# Mutating a helical minibinder against LptA

The starting design is a 63-residue minibinder with two helices. The first lies against the target's strands and loops and makes most of the contacts, while the second adds several more. The target is LptA, a bacterial lipopolysaccharide export protein.

Target sequence: MKKSIKQLKIGLSAALLLMLPGLAMSNTNAVTPTVRNQPITIDADHQEFSIQNNTITFTGNVVILQEGLKVTADKVVISNTQSQTDQKITAFGKPVRFQQSLEGNRSINGHSQQLDYDVRTATVTLTGKAELTQQDNQISSNKIIYKVNEQQIIAEGNSNNRVKTTIVPNQLN

Starting design: DREKYLIQQMGQTLFQMADQKRLIGQLRLAGEPDSEEGREARAELARMQARFDRLLEELKAEQ

Every structure and outcome here reflects a computational view of the interface, not a laboratory measurement. Each variant is compared with the parent sequence, the best design so far, which changes only where stated.

## 1. Q12W

Q: Binder Gln12 lies along target Ile40, Thr41 and Ile42, hydrogen-bonding to the backbone of both isoleucines. Does Q12W gain or lose affinity?

A: It is predicted to lose a great deal. Tryptophan touches the same residues but makes neither hydrogen bond, suggesting that bulk cannot replace an amide paired with the target backbone.

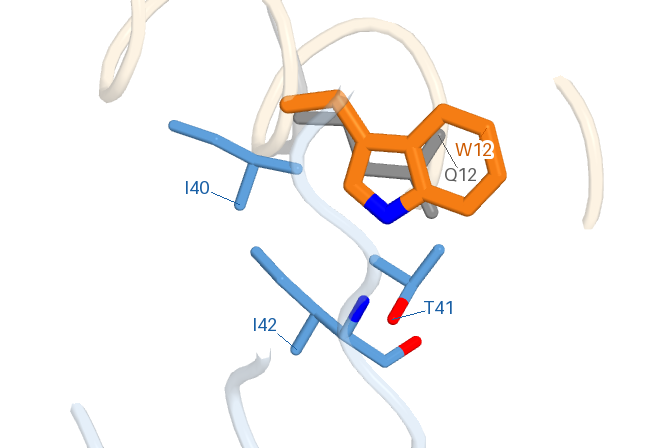
Q12W, with the old side chain in gray, the new one in orange, and target Ile40, Thr41 and Ile42 in blue. Throughout, dashed lines are the polar contacts of just the one model drawn; the text follows the consensus of the predictions, so the two can differ.

## 2. D1S/R22Q

Q: Binder Asp1 has no steady contact, while Arg22 rests on target Ala122 and Val148 and bonds through its backbone to Asn149. Would D1S/R22Q loosen the grip?

A: Yes, the modelled grip loosens. Ser1 also lacks a partner, and Gln22 hydrogen-bonds to target Asn149 but loses the packing. Arginine's longer chain may matter, though neither mutation is tested alone.

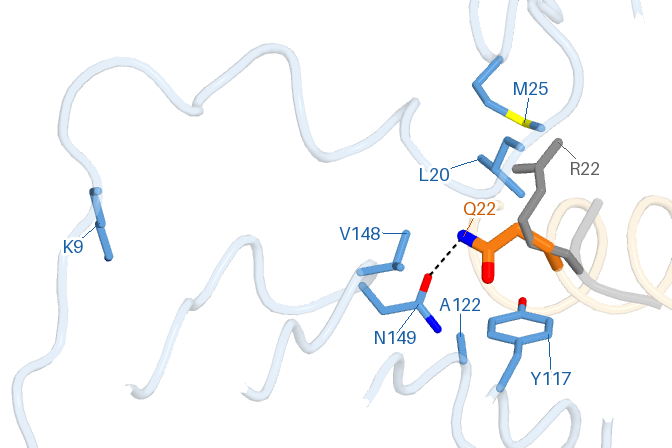
R22Q near target Ala122, Val148 and Asn149.

## 3. Q8R/Q49P

Q: Binder Gln8 hydrogen-bonds to the backbone of target Ile42, and binder Gln49 grazes target Gln84. Does Q8R/Q49P tighten or loosen the complex?

A: It loosens the computed complex greatly, leaving no reliable placement for the binder. Arginine may spoil the backbone bond, proline may disrupt the second helix, or both.

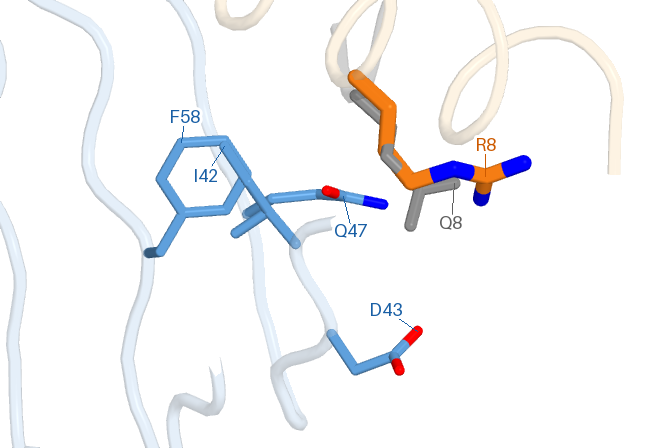
Q8R laid onto the parent's pose, with target Ile42, Asp43, Gln47 and Phe58.

## 4. E37Q

Q: Binder Glu37 only brushes target Pro33. How does E37Q affect complex formation?

A: It is predicted to make little difference and is not kept. Gln37 has no lasting contact, and binder Lys4 loses its backbone bond to target Gln47. The charge seems dispensable here.

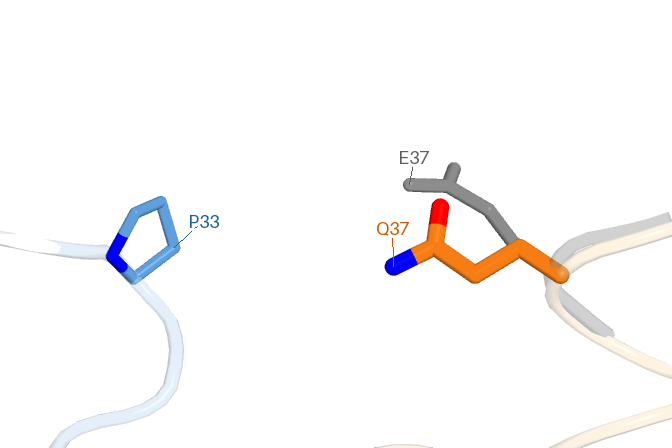
E37Q beside target Pro33.

## 5. F15I/L56M

Q: Binder Phe15 sits among target Ile42, Ile64, Ile78 and Ile89, and binder Leu56 meets target Phe49 and Gln82. What should F15I/L56M do to binding?

A: It is expected to strengthen it, and this becomes the parent sequence. Ile15 contacts target Ile40, Ile42 and Ile78, while Met56 keeps leucine's partners. Binder Asp19 gains a salt bridge to target Arg36, and binder Gln20 reaches target Thr34 and Val35. A smaller residue at 15 may help the helix settle, but either mutation could be responsible.

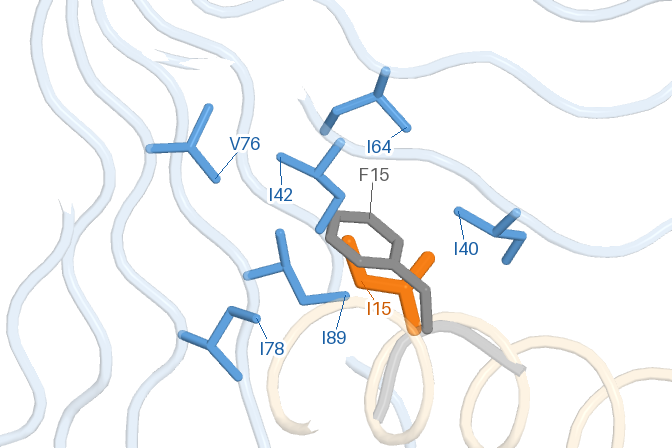
F15I among target Ile40, Ile42, Ile64, Ile78 and Ile89.

## 6. A41D

Q: Binder Ala41 rests against target Thr34. What affinity change is expected for A41D?

A: None to speak of is predicted, and the parent stays. Binder Asp41 and Glu37 form salt bridges with target Arg36, but binder Asp19 and Gln20 lose their contacts with that loop. The gains and losses may cancel.

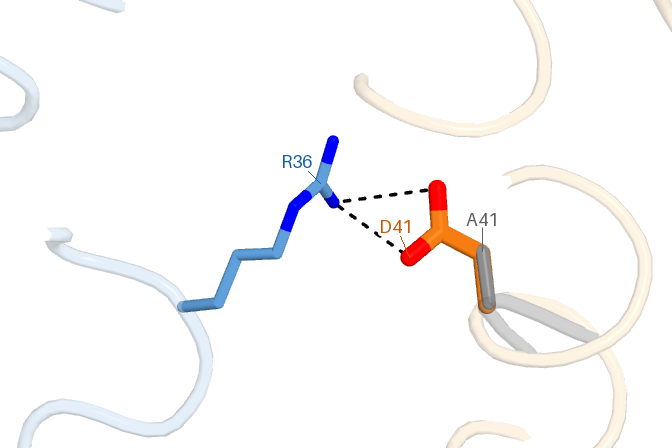
A41D and target Arg36, with the old binder laid onto the new pose.

## 7. I7Q/L14M

Q: Binder Ile7 covers target Gln47, Glu48 and Phe49, and binder Leu14 touches target Ile78 and Thr81. Does I7Q/L14M gain or lose affinity?

A: Predicted affinity falls sharply. Gln7 hydrogen-bonds to the backbone of target Phe49, and Met14 reaches target Phe49 and Ile56. The binder shifts, and its Lys4 and Gln8 lose their hydrogen bonds, which probably outweighs the new contacts.

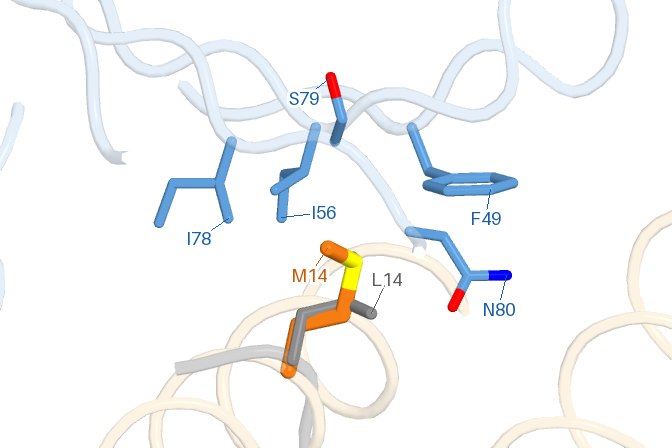
L14M with target Phe49, Ile56 and Ile78, the old binder laid onto the new pose.

## 8. R22E/E37L

Q: Binder Arg22 contacts target Ala122, Val148 and Asn149, close to the like charge of target Arg36. Binder Glu37 touches target Thr34. Would R22E/E37L loosen the grip?

A: Yes, severely in the model, which finds no trustworthy arrangement. Losing arginine's packing may cost more than reversing its charge recovers, although E37L could contribute.

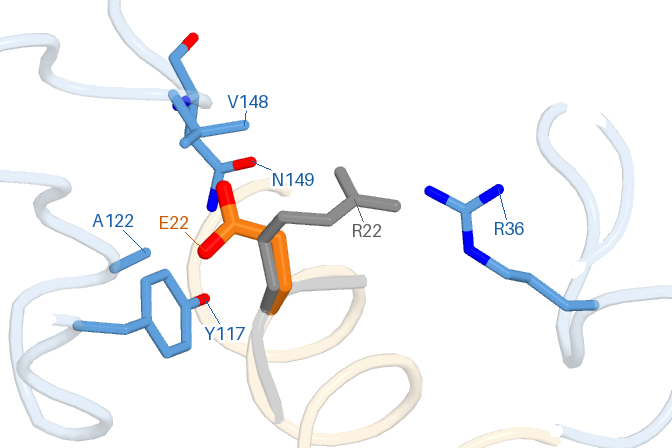
R22E laid onto the parent's pose, with target Arg36, Ala122, Val148 and Asn149.

## 9. L27I

Q: Binder Leu27 leans on target Thr32. Does L27I tighten or loosen the complex?

A: It loosens the modelled complex. Ile27 finds no steady partner, and binder Asp19 and Gln20 let go of target residues 34–36. Branching nearer the backbone may leave isoleucine poorly shaped to hold this loop.

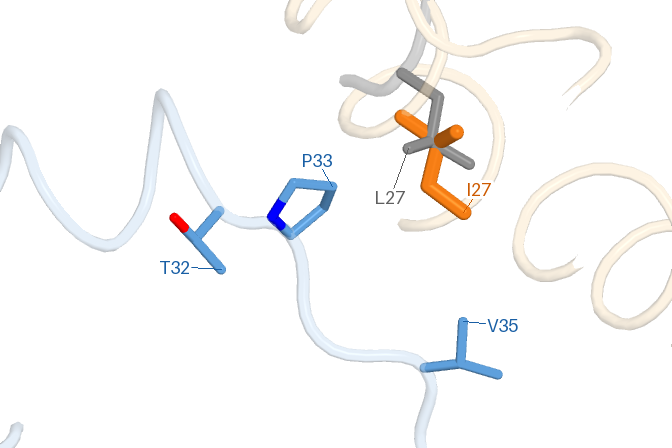
L27I near target Thr32, Pro33 and Val35.

## 10. L59F

Q: Binder Leu59 lies against target Phe49. How does L59F affect complex formation?

A: Formation is predicted to be favoured, and L59F joins the parent sequence. Phe59 touches both target Phe49 and Ile51, although binder Met10 loses target Ile56. The ring probably covers this hydrophobic patch more fully.

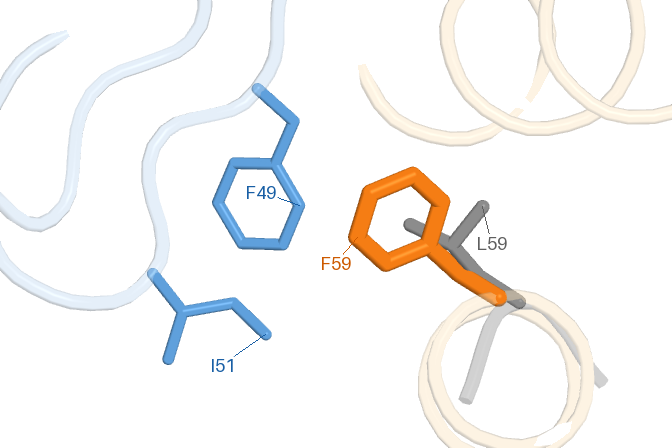
L59F beside target Phe49 and Ile51.

## 11. D19G/L27Y

Q: Binder Asp19 forms a salt bridge with target Arg36, while binder Leu27 has no steady contact in the current parent. What should D19G/L27Y do to binding?

A: It is expected to strengthen it, and both mutations are carried forward. Gly19 gives up the salt bridge, but Tyr27 hydrogen-bonds to the backbone of target Thr34, and binder Gln16 moves from target Ile40 to Asn37 and Gln38. Tyrosine may anchor the loop while glycine makes room, though their effects are not separated.

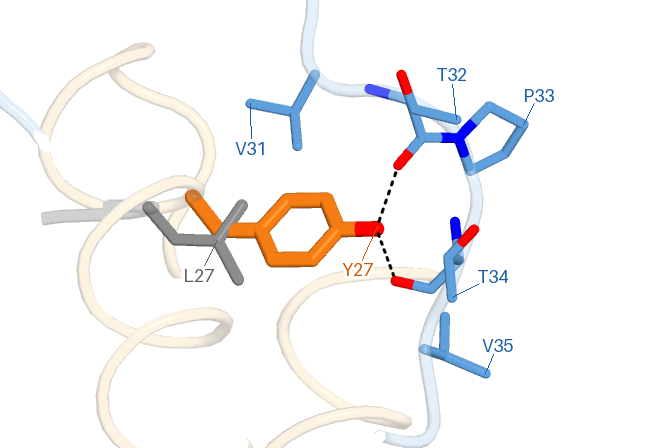
L27Y along target residues Val31 to Val35.

## 12. I7M/E37V

Q: Binder Ile7 contacts target Gln47, Glu48 and Phe49, and binder Glu37 now meets target Pro33 and Val35. What affinity change is expected for I7M/E37V?

A: A predicted decrease. Met7 keeps the same partners, while Val37 retains only target Val35. Binder Lys4 and Gln16 each lose a hydrogen bond, suggesting a poorer fit that could stem from either mutation.

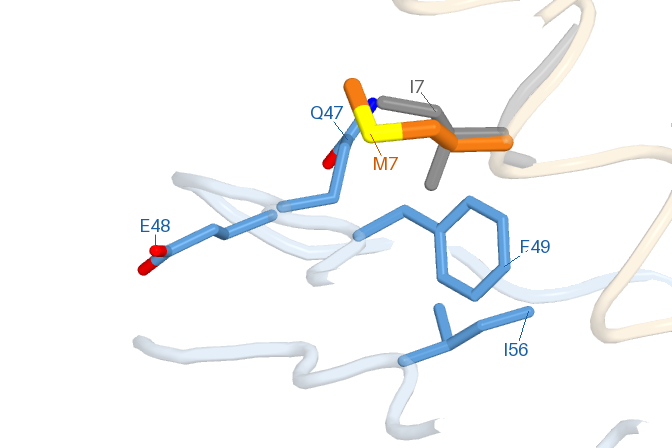
I7M with target Gln47, Glu48, Phe49 and Ile56.

## 13. K21H

Q: Binder Lys21 hydrogen-bonds to the backbone of target Gln84 and rests on Val119. Does K21H gain or lose affinity?

A: It is predicted to lose affinity. Histidine preserves both contacts, and binder Gln16 rearranges along target Asn37 and Gln38. The contacts offer no clear explanation.

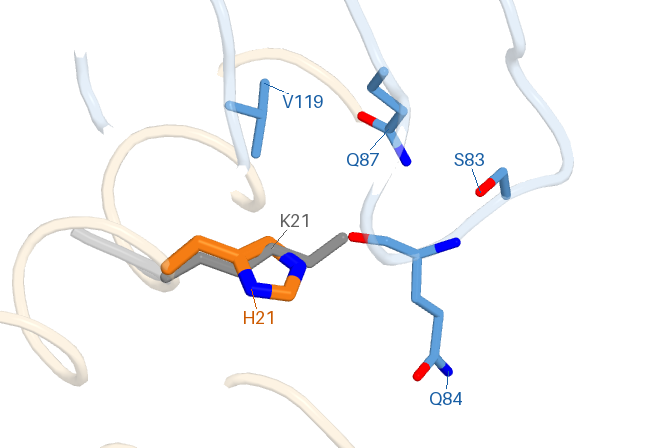
K21H near target Ser83, Gln84, Gln87 and Val119.

## 14. E40R/F52P

Q: Binder Glu40 touches target Val35, and binder Phe52 now only skims target Thr81. Would E40R/F52P loosen the grip?

A: Yes, the computed grip loosens. Neither new residue holds a target contact. Lost loop packing and a proline within the second helix are both plausible causes.

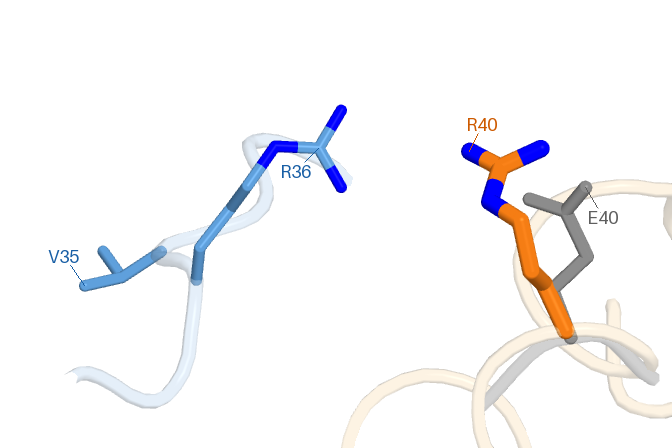
E40R beside target Val35 and Arg36.

## 15. L14I/R22I

Q: Binder Leu14 meets target Ile78 and Thr81, while binder Arg22 lies on target Ala122 and Val148 and hydrogen-bonds to Asn149. Does L14I/R22I tighten or loosen the complex?

A: It loosens the modelled complex greatly. Ile14 keeps leucine's partners, but Ile22 sits against target Tyr117 and Val148 without bonding to Asn149, and the binder shifts. This fits an anchoring role for Arg22 without isolating it.

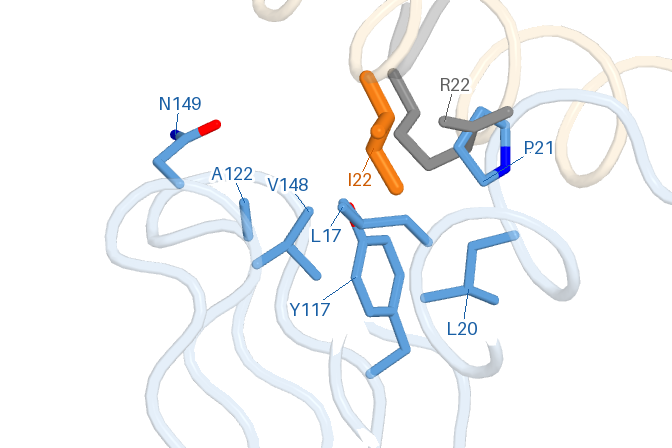
R22I near target Tyr117, Ala122, Val148 and Asn149.

## 16. I7L

Q: Binder Ile7 sits against target Gln47, Glu48 and Phe49. How does I7L affect complex formation?

A: Formation is predicted to be disfavoured. Leucine touches the same residues, but binder Met10 trades target Phe49 for Ile56, and binder Lys4 and Arg22 lose backbone hydrogen bonds. Isoleucine's particular shape may seat the helix better.

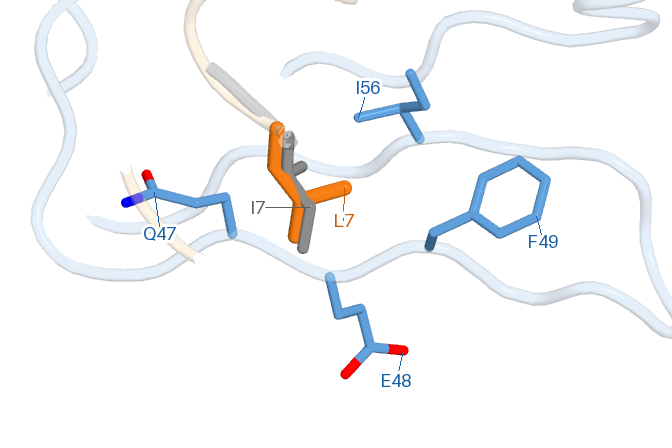
I7L with target Gln47, Glu48, Phe49 and Ile56.

## 17. Q26N/F59L

Q: Binder Gln26 just reaches target Asn149, and binder Phe59 spans target Phe49 and Ile51. What should Q26N/F59L do to binding?

A: It is expected to weaken it greatly. Asn26 grazes target Pro33, Leu59 loses target Ile51, and binder Gln20 loses its bonds to the target backbone. Undoing L59F probably explains part of the drop, and Q26N may add to it.

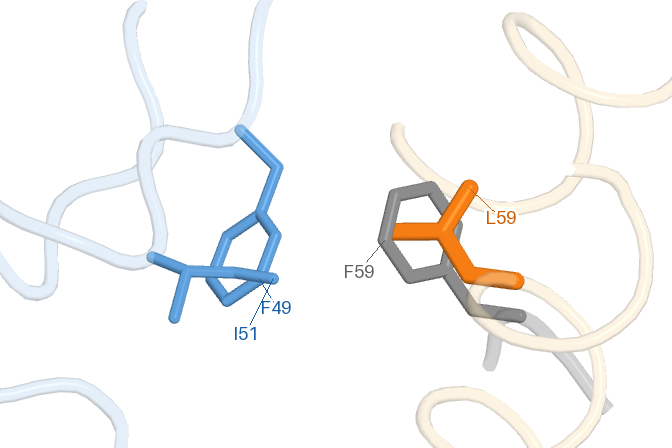
F59L beside target Phe49 and Ile51.

## 18. G11I/K21N

Q: Binder Gly11 lightly touches target Ile42, Ile56, Phe58 and Ile78, and binder Lys21 contacts target Gln84 and Val119. What affinity change is expected for G11I/K21N?

A: A large predicted decrease, with no dependable binding geometry. Isoleucine may not fit where glycine lets the helix approach closely, though losing Lys21 could also hurt.

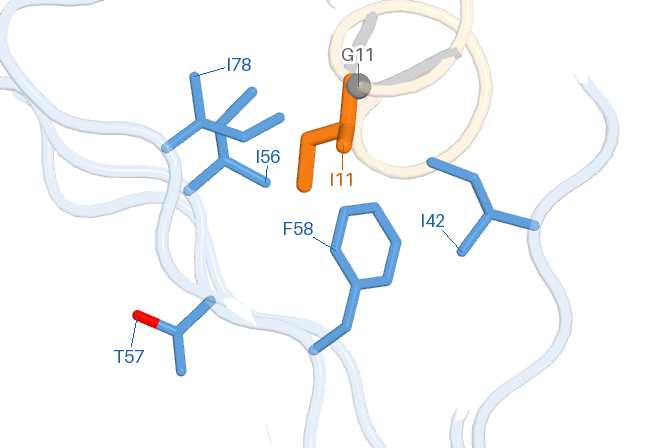
G11I laid onto the parent's pose, with target Ile42, Ile56, Phe58 and Ile78.

## The best design and what LptA wants

The best design carries F15I/D19G/L27Y/L56M/L59F. It is predicted to bind far better than the starting design, with a confidently modelled interface.

Final sequence: DREKYLIQQMGQTLIQMAGQKRLIGQYRLAGEPDSEEGREARAELARMQARFDRLMEEFKAEQ

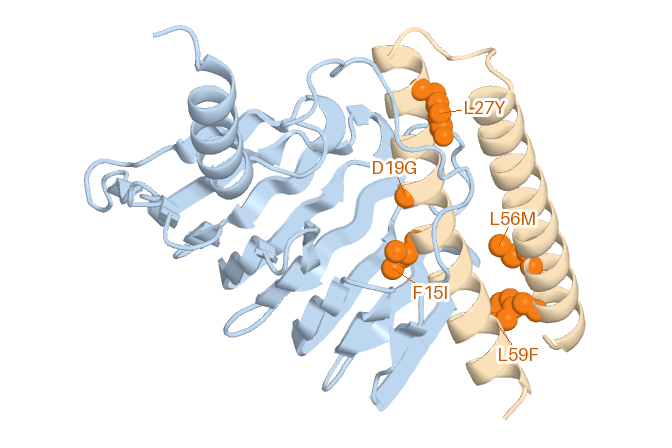
The final complex, with the target pale blue, the binder pale orange, and side chains that differ from the start as orange spheres.

Along the target's strands, the predictions favor glutamines at binder positions 8 and 12, bonding to the backbone of target Ile40 and Ile42. Around them sit closely fitted hydrophobic binder residues, Ile7, Leu14 and Ile15, with tiny Gly11 in their midst. On the second helix, Met56 and an aromatic ring at 59 cover target Phe49, the ring also reaching target Ile51.

The target loop from Thr34 to Asn37 is met by hydrogen-bond donors, binder Gln16, Gln20 and Tyr27, with glycine at 19. Extra salt bridges to that loop bring no clear predicted gain. The long side chains of binder Lys21 and Arg22 appear preferred, combining packing with hydrogen bonds to target Gln84 and Asn149.

The predictions disfavor tryptophan at binder position 12, histidine at 21, and even the conservative I7L and L27I. They also argue against replacing Gln8 or Arg22, adding bulk at 11, or putting proline in the second helix, although that evidence comes only from paired mutations.